# An antibody Fv against a Roseomonas mucosa mechanosensitive ion channel

The starting design was an antibody Fv that sat across a short helix and the neighbouring loops of a mechanosensitive ion channel from Roseomonas mucosa. The target sequence may represent just one domain of that protein.

Target: MVEGPSLWSVLAETGAVDPAQPREQVRRVVLATGRDGCVAVLALGEIAPDFAGRPVLLALRMDGQALDPAALRLAVPGEVRGGRSVRDLARLEVLAPGEEPLPVPPGNAERH

Starting design: VH: EVQLQQSGPVLVKPGASVKISCKASGYTSTDYYMHWVRQSNGKSLEWIGRIYPSDDDISYKHNFKDKASLTVDKSSSTAYMELHSLTSEDSAVYYCARFGSGYWGQGTTLTVSS VL: QAVVTQESALTTSPGETVTLTCRSSTGDVTDEFLVNWVQEKPDHLFTGLIAGTSNRLPGVPARFSGSLIGDKAALTITGAQTEDEAIYFCALQSNAVYVFGGGTKLTVL

Predicted complex (target, then binder):
């Protein structure tokens, strides 16, 4: 069992996305980078509630056990391969083609 | 256009409870945090807490844990804050806000007077 | 617990660059915090300017920017305008808990 805040809620809370502008949401992607250099890409429409609403999580607990806060994990459910479930998350970014990335601090999600 | 509309001013006696509402419009979803903040006598702001659409994701400032109860009605896009065991020290203007989008409600004045 | 401190008042002139700061009693304001900046204009008109330390919110003029400078969070207004006269609050978020500073009254003369 994976527990933690949704990726969407973190993006919306930090101002990296505008929940009131779905036309802007469909133009954007999320880049998730692990400390080992692994990069996963998600279209924002995959997780936005007005579109696919996929429950992608920043995992704080796994099987009832708290994870090390320095080892946050992106949990992307329902995929045959696990390559988008980034471990040791170091950076989140939101961007559209031709725009500078908006940094999204993962925040202090431990207490959610 | 996005708007956070709060319920009207409230005058109550000490010991009462009140429930303040905050209706969101201009959004199609409630999947974001709603924050509650108060300002006493036009002074600094005090953060009370926040709630995500499920009641399981609620955070309170420590001194408000027994004072406030936050809920959300997803079907009406309305957030609620219930304040308990009111004293004159709770007299303030109470705001709902979405920090990540910058929208704040117009405020609800609460007066607790004997 | 943590006390968040801001300048009580600052004065600037139209066209000048002014920087408002936000510090924590518990130590440096690092990238482990999320910083919000909020503007209060007369009749309790609150508008968020910055979230996530540096992300300018929708409709906020480009002259507003948020950053970390030294051991503090900062709101910089590059080319201040007379309509920027207001009270500015910062809020620091740690462990899903927010603490507001006391606010800075900015006067533009």
């Amino acid at each position: 069992m994976v527990e933690g805040p949704s990726l969407w809620s973190v993006l919306a809370e930090t101002g990296a996305v505008d929940p009131a502008q779905p036309r802007e949401q469909v133009r954007r992607v999320v880049l998730a980078t692990g400390r080992d250099g692994c990069v996963a890409v998600l279209a924002l429409g995959e997780i936005a509630p007005d579109f696919a609403g996929r429950p992608v999580l920043l995992a704080l607990r796994m099987d009832g056990q708290a994870l090390d806060p320095a080892a946050l994990r992106l949990a992307v459910p329902g995929e045959v391969r696990g390559g988008r479930s980034v471990r040791d998350l170091a950076r989140l970014e939101v961007l559209a083609p031709g725009e500078e990335p908006l940094p999204v601090p993962p925040g202090n999600a431990e207490r959610h | 256009e996005v708007q956070l509309q709060q319920s009207g001013p409230v005058l109550v006696k000490p010991g009462a409870s009140v429930k303040i509402s905050c209706k969101a419009s201009g959004y199609t979803s409630t999947d974001y945090y709603m924050h509650w903040v108060r300002q006493s006598n036009g002074k600094s702001l005090e953060w009370i807490g926040r709630i995500y659409p499920s009641d399981d994701d609620i955070s309170y400032k420590h001194n408000f844990k027994d004072k406030a109860s936050l809920t959300v009605d997803k079907s009406s896009s309305t957030a609620y804050m219930e304040l308990h065991s009111l004293t004159s020290e709770d007299s303030a203007v109470y705001y709902c806000a979405r920090f990540g989008s910058g929208y704040w409600g117009q405020g609800t004045t609460l007066t607790v007077s004997s | 617990q943590a006390v968040v401190t801001q300048e009580s008042a600052l004065t600037t002139s139209p066209g000048e660059t002014v920087t408002l700061t936000c510090r924590s009693s518990t130590g440096d304001v690092t990238d482990e915090f999320l910083v919000n900046w909020v503007q209060e204009k007369p009749d309790h008109l609150f508008t968020g300017l910055i979230a996530g330390t540096s992300n300018r919110l929708p409709g906020v003029p480009a002259r507003f920017s948020g950053s970390l400078i030294g051991d503090k969070a900062a709101l910089t207004i590059t080319g201040a305008q007379t309509e920027d006269e207001a009270i500015y609050f910062c809020a620091l978020q740690s462990n899903a808990v927010y603490v507001f500073g006391g606010g800075t009254k900015l006067t533009v003369l």

Every structure and outcome here reflects how a structure prediction model saw the interface, and none comes from a laboratory measurement. The prefixes H: and L: mark the binder's heavy and light chains, and residues without a prefix belong to the target. Numbering is sequential along each chain.

The target's Glu13, on the helix, formed a salt bridge with H:Arg50 and hydrogen bonds with H:His35 and L:Tyr98. Its neighbour Thr14 lay against L:Leu34 and L:Ala51, with its backbone hydrogen-bonded to L:Gly52 and L:Asn55. CDR-H1 reached Trp8, Pro49 and Asp50, while the light chain met the target's C-terminal tail at Pro103, Pro105 and Arg111.

A script chose the substitutions. Each candidate was made from, and compared with, the parent sequence, meaning the best design up to that point.

## CDR-H1 along the helix

Candidate 1, H:p.Asp31Ser, had a neutral predicted effect and was not kept. Both aspartate and serine made a backbone hydrogen bond to Trp8 and rested against Pro49. A main-chain bond needs no particular side chain, which probably explains why losing the charge mattered little here.

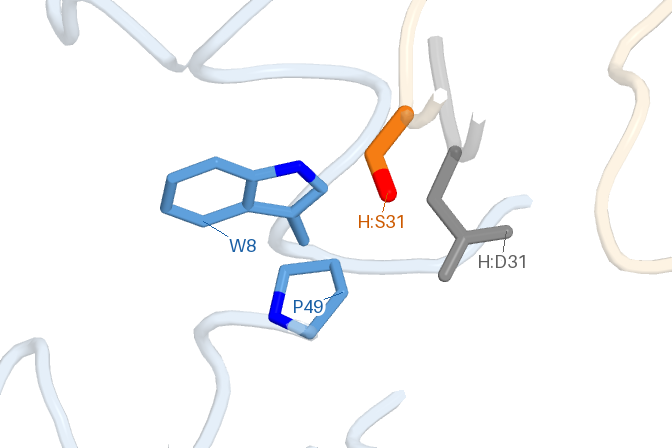
H:p.Asp31Ser beside target Trp8 and Pro49, with the old side chain in gray, the new one in orange and target residues in blue. Each close-up shows one of several predicted models, with close polar atoms joined by dashes; the text counts only contacts that most of the models share.

Candidate 2, H:p.Tyr33His, left the modelled interface about as good as before, and the parent sequence stayed. Tyrosine had lain against Ser9 and Glu13, whereas histidine kept only the Glu13 contact. A smaller polar ring apparently sufficed to cover the glutamate.

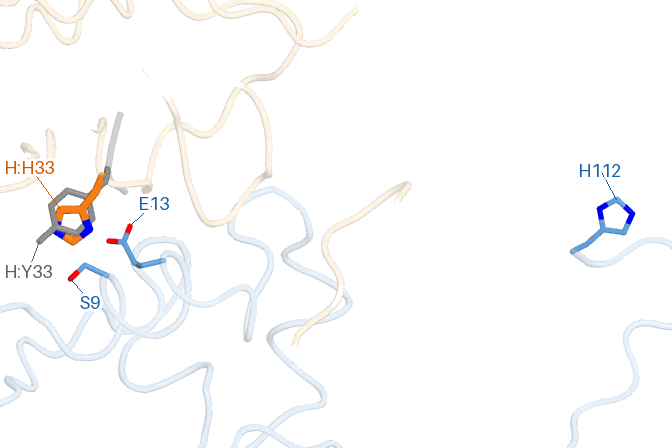
H:p.Tyr33His with target Ser9, Glu13 and His112.

## The CDR-L2 region and the CDR-H1 rim

For candidate 3, L:p.Gly52Asn/L:p.Pro58Lys, the predicted effect was strongly negative. In CDR-L2, the glycine had shared a backbone-to-backbone hydrogen bond with Thr14 and the proline had leaned on Asp18. The variant could not be placed reliably on the target. A side chain at L:52 may have obstructed the close approach of the main chains, but neither substitution was tested alone.

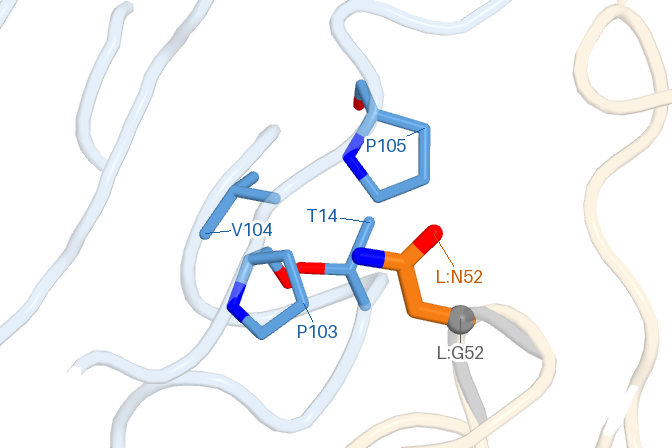
L:p.Gly52Asn, overlaid on the parent pose, with target Thr14, Pro103, Val104 and Pro105.

Candidate 4, H:p.Ser29Tyr, was disfavored by the calculation. The small CDR-H1 serine had fitted against Pro49, while tyrosine found no lasting partner. The ring was probably too large to occupy the same spot.

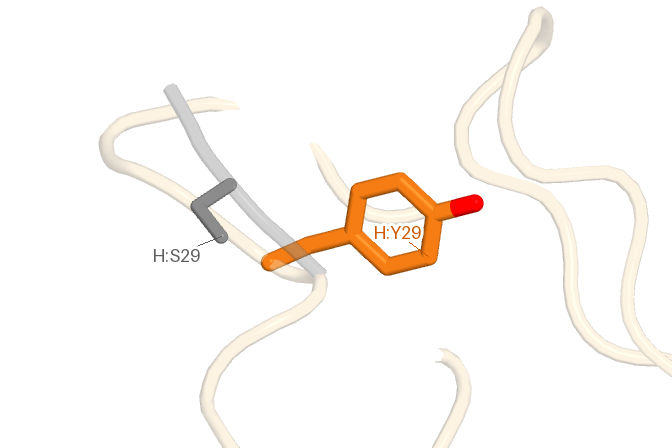
H:p.Ser29Tyr, with the old binder overlaid on the new pose and no target residue near enough to draw.

With candidate 5, L:p.Ala51Ser, the modelled interface deteriorated sharply. This framework alanine had pressed against Thr14, and the serine variant had no dependable pose. Serine adds only a hydroxyl, but burying one without a hydrogen-bond partner is costly, so the result suggests a snug, nonpolar site.

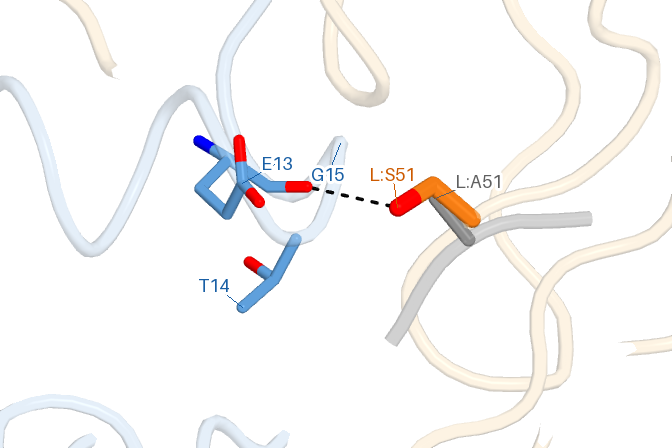
L:p.Ala51Ser with target Glu13, Thr14 and Gly15.

Candidate 6, L:p.Leu57Arg, was heavily disfavored. The CDR-L2 leucine had only grazed Gly15, yet with arginine the binder's placement became uncertain. So faint a contact does not explain the loss, although leucine may have supported the loop itself.

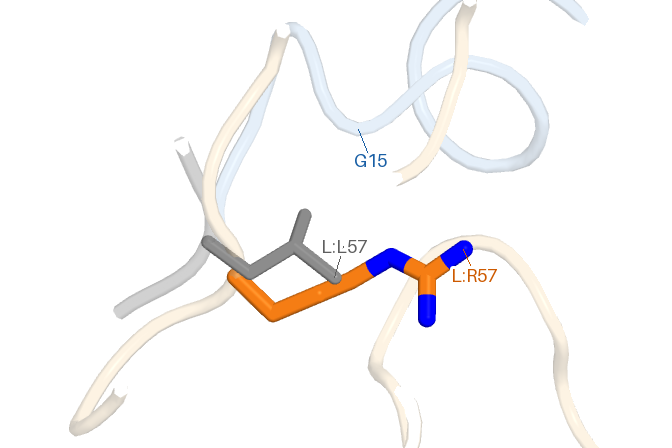
L:p.Leu57Arg near target Gly15.

With candidate 7, H:p.Tyr27Asp, the modelled interface improved, and this became the parent sequence. Tyrosine had brushed Pro19, and aspartate made no persistent target contact, but its CDR-H1 neighbours rearranged. H:Thr28 gave up a hydrogen bond to Asp50 and settled against Pro19 and Ala20. H:Asp31 left Pro49 and exchanged its backbone hydrogen bond to Trp8 for a side-chain one. The benefit therefore seemed indirect, arising from how the loop sat once the ring was gone.

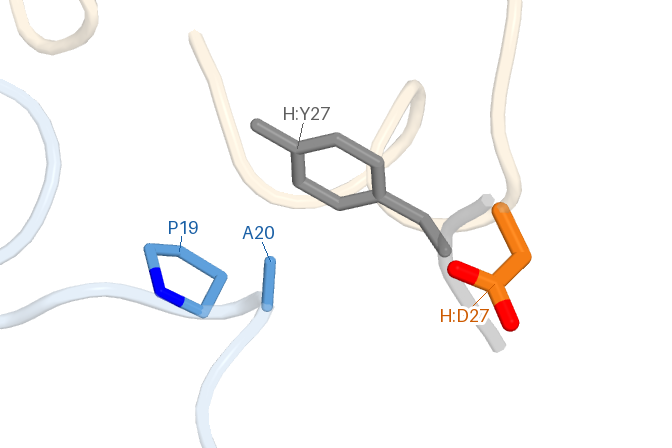
H:p.Tyr27Asp with target Pro19 and Ala20.

## Around Glu13, Thr14 and Glu110

Candidate 8, H:p.Arg50Asn/L:p.Pro58Leu, had a large negative predicted effect. In the parent sequence, the CDR-H2 arginine formed salt bridges with Glu13 and Glu110, while the proline scarcely reached Asp18. No trustworthy pose emerged for the variant. Short, neutral asparagine cannot replace those charge pairs, making it the likelier cause, though the pairing left that unproven.

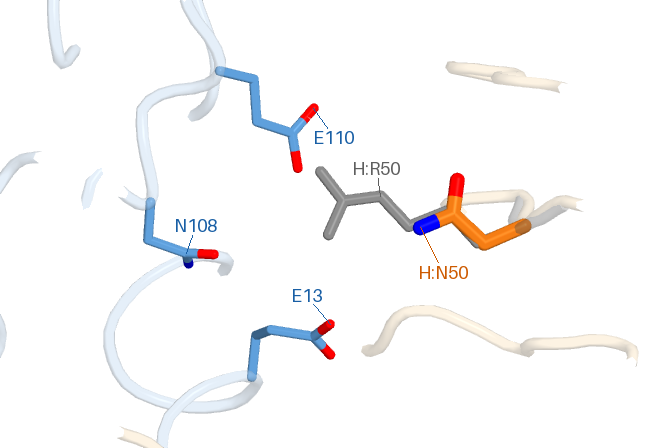
H:p.Arg50Asn, overlaid on the parent pose, with target Glu13, Asn108 and Glu110.

Candidate 9, H:p.Asp57Leu/L:p.Asn95Gln, was strongly disfavored by the calculation. The CDR-H2 aspartate had sat near the similarly charged Glu110, and the CDR-L3 asparagine had rested on Arg111. Removing a repulsion might have been expected to help, but the complex was no longer well defined. Either substitution could have been responsible.

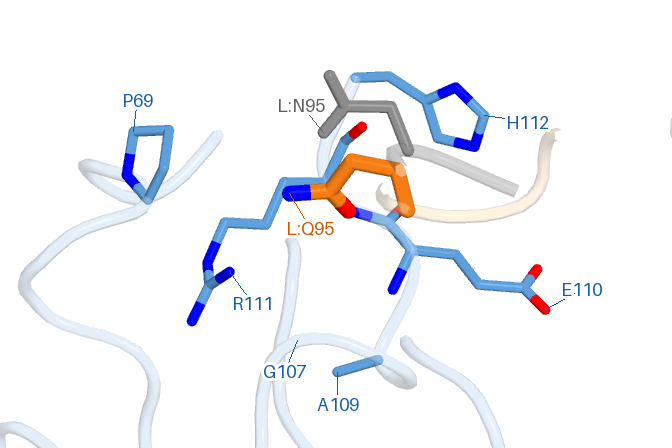
L:p.Asn95Gln, overlaid on the parent pose, with target residues including Gly107, Ala109, Glu110 and Arg111.

In candidate 10, L:p.Leu34Arg, the modelled interface deteriorated greatly. The CDR-L1 leucine had nestled among Thr14, Pro105 and Asn108, where the helix met the tail. Arginine gave no reliable pose, plausibly because a long, charged side chain could not fit that space.

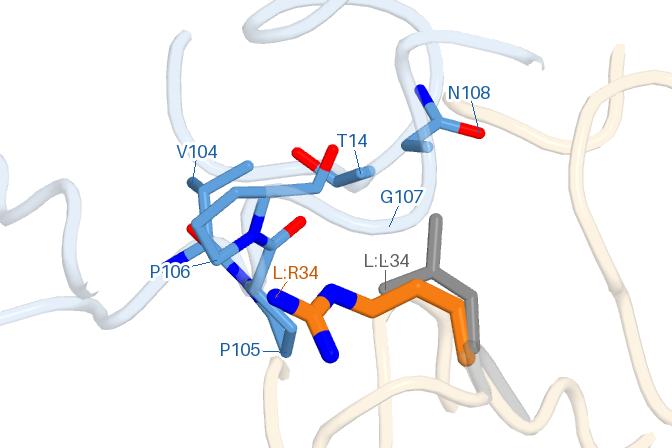
L:p.Leu34Arg, overlaid on the parent pose, with target Thr14 and Val104 through Asn108.

For candidate 11, H:p.Phe99Ile, the predicted effect was severely negative. The CDR-H3 phenylalanine had made only glancing contact with Glu13, and the isoleucine variant could not be positioned with confidence. That contact alone does not account for the result. The flat ring may have shaped the pocket around Glu13 in a way that a branched side chain could not.

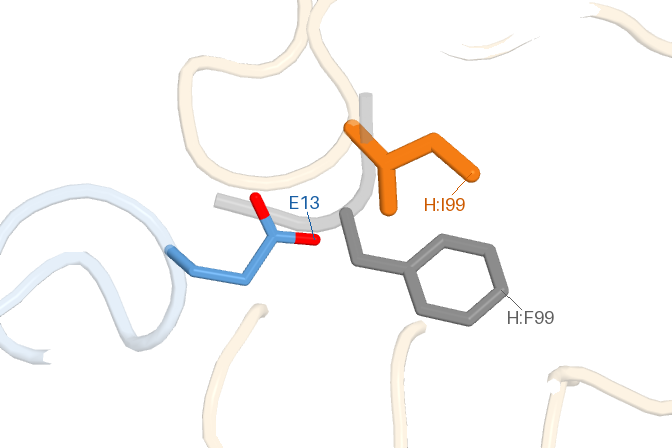
H:p.Phe99Ile beside target Glu13.

Candidate 12, H:p.Asp57His, was also heavily disfavored. It removed the negative charge near Glu110, this time with no accompanying substitution, and left the pose unresolved. The target contacts offer no explanation. Since both candidates lacking H:Asp57 fared badly, it may have had a structural role within CDR-H2.

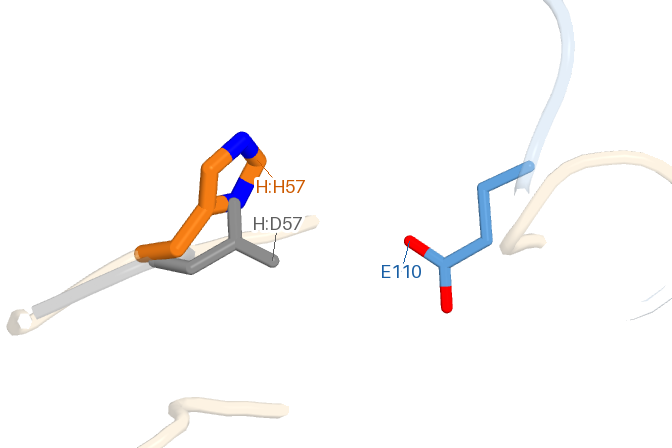
H:p.Asp57His, overlaid on the parent pose, near target Glu110.

Candidate 13, L:p.Leu34Tyr, made the modelled interface deteriorate steeply. Where leucine had fitted against Thr14, Pro105 and Asn108, tyrosine yielded no credible arrangement. Tyrosine is uncharged, so bulk was the simplest explanation covering both it and arginine.

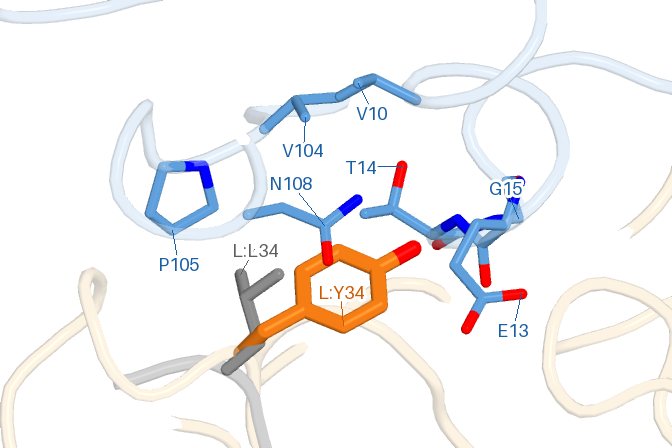
L:p.Leu34Tyr, overlaid on the parent pose, with target residues including Glu13, Thr14, Pro105 and Asn108.

For candidate 14, H:p.Tyr33Asp/H:p.Phe99Tyr, the predicted effect was again strongly negative. Both original rings had bordered Glu13, the tyrosine closely and the phenylalanine lightly, and the variant's placement was uncertain. Aspartate may have repelled the glutamate, or the added hydroxyl may have crowded its pocket. Candidate 7 remained the parent sequence.

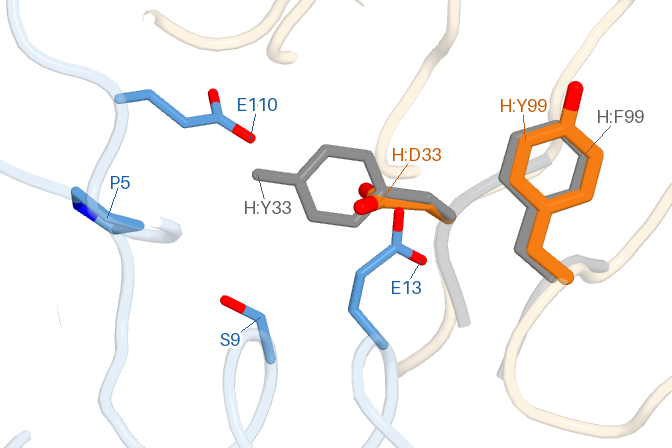
H:p.Tyr33Asp/H:p.Phe99Tyr, overlaid on the parent pose, with target Pro5, Ser9, Glu13 and Glu110.

## The Asp18–Pro19 loop and the C-terminal tail

Candidate 15, H:p.Asp31Ser/L:p.Ser94Tyr, was favored by the calculation, and both substitutions were carried forward. Serine at H:31 kept the aspartate's hydrogen bond to Trp8 and its contact with Pro19, and added packing against Trp8. At L:94, in CDR-L3, neither residue touched the target consistently. Nearby, L:Phe33 gained contact with Ala109, while L:Gln93 lost a hydrogen bond to Asn108 and L:Ala96 parted from Glu110. The serine substitution had been neutral alone, but in a different parent sequence, so neither change could be given the credit.

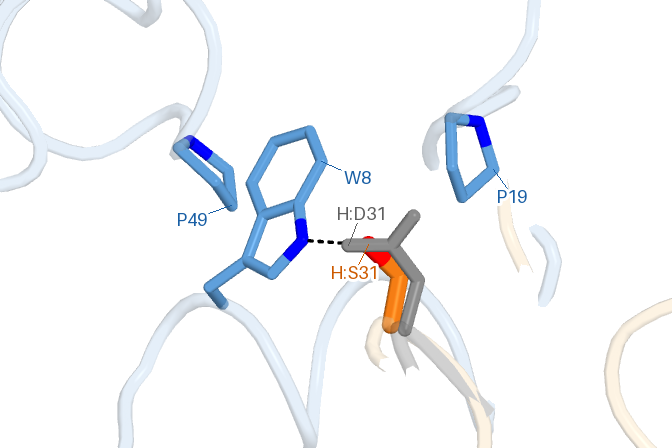
H:p.Asp31Ser with target Trp8, Pro19 and Pro49.

Candidate 16, the reversion H:p.Asp27Tyr, had a negative predicted effect and was dropped. Unlike aspartate, the restored tyrosine lay against Pro19, and the pose shifted. H:Ser31 lost its packing with Trp8 and Pro19, and its side-chain bond to Trp8 gave way to a backbone one. It now touched Pro49, while H:Tyr32 met Trp8. This mirrored candidate 7 and suggested that a ring at H:27 held the loop in a less favorable position, even while making a contact of its own.

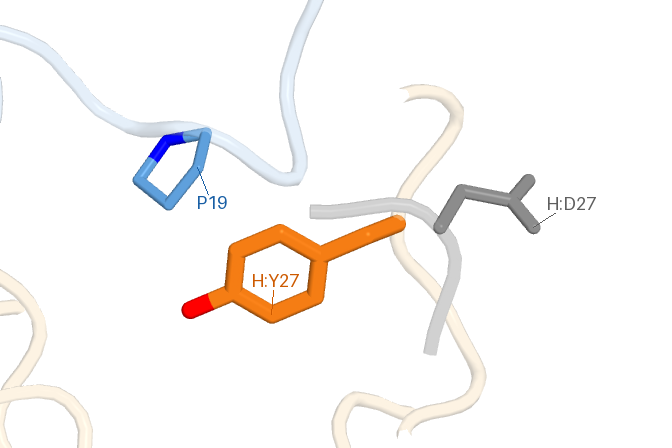
H:p.Asp27Tyr near target Pro19.

With candidate 17, L:p.Leu34Asn, the modelled interface improved, giving a new parent sequence. Leucine had been resting against Thr14, whereas asparagine only skimmed Glu13, Thr14, Pro105 and Gly107. New main-chain hydrogen bonds joined L:Glu32 to Gly107 and Asn108, and L:Asn95 to Gly107. A compact polar residue probably let the tail lie closer to the light chain, consistent with the poor showing of the larger arginine and tyrosine.

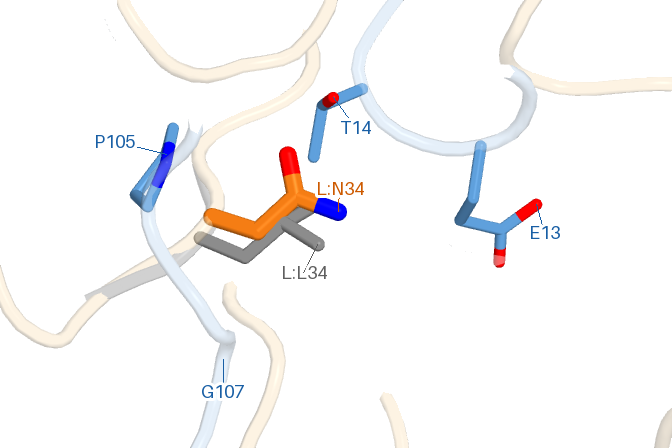
L:p.Leu34Asn with target Glu13, Thr14, Pro105 and Gly107.

Candidate 18, L:p.Pro58Ala, was neither favored nor disfavored, and it was not adopted. Proline's marginal contact with Asp18 disappeared, as did the packing of L:Asn55 against Gly15. Proline thus seemed dispensable. That cast suspicion on the partner substitutions in candidates 3 and 8, although lysine and leucine need not behave like alanine.

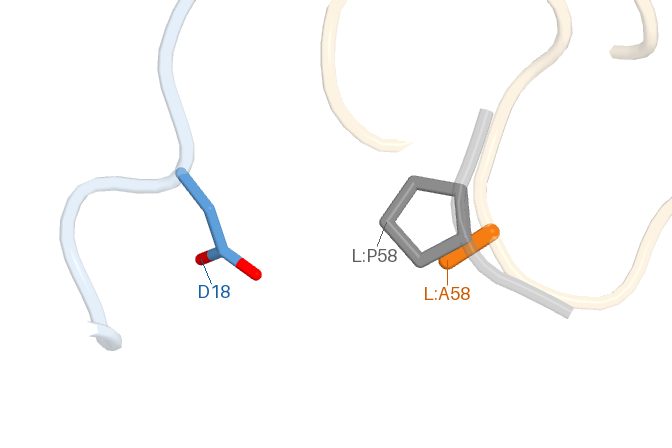
L:p.Pro58Ala near target Asp18.

## The whole interface

The best design overall was candidate 17, which differed from the start by H:p.Tyr27Asp/H:p.Asp31Ser/L:p.Leu34Asn/L:p.Ser94Tyr. The calculation favored it strongly over the starting design, and its interface was predicted with confidence.

Final design: VH: EVQLQQSGPVLVKPGASVKISCKASGDTSTSYYMHWVRQSNGKSLEWIGRIYPSDDDISYKHNFKDKASLTVDKSSSTAYMELHSLTSEDSAVYYCARFGSGYWGQGTTLTVSS VL: QAVVTQESALTTSPGETVTLTCRSSTGDVTDEFNVNWVQEKPDHLFTGLIAGTSNRLPGVPARFSGSLIGDKAALTITGAQTEDEAIYFCALQYNAVYVFGGGTKLTVL

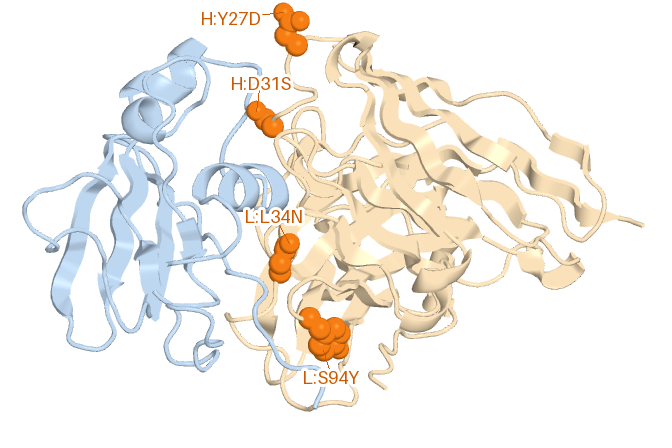
The whole final complex, with the target in pale blue, the binder in pale orange and the side chains that differ from the start as orange spheres.

The predictions favored a binder that surrounded the target's Glu13 with a positive charge at H:Arg50, hydrogen-bond donors at H:His35 and L:Tyr98, and rings at H:33 and H:99. Tyrosine or histidine served at H:33, while phenylalanine was preferred at H:99. Against Thr14, they favored keeping the small L:Ala51 and L:Gly52, with L:Asn55 bonding to the target's backbone.

On the flanks, the favored design had short polar side chains. Aspartate at H:27 appeared to let CDR-H1 settle, with H:Ser31 against Trp8 and Pro19. Asparagine at L:34 came with main-chain pairing between the tail, from Gly107 to Ala109, and L:Glu32 and L:Asn95. In that final arrangement, L:Phe33 covered Ala109 and L:Tyr94 reached Arg111.

The predictions argued against bulky residues at H:27, H:29 and L:34, a hydroxyl at L:51 and, more tentatively, removing positive charge or adding negative charge beside Glu13. They also favored leaving L:Leu57, H:Asp57 and H:Phe99 in place, even though their contacts with the target looked faint or repulsive.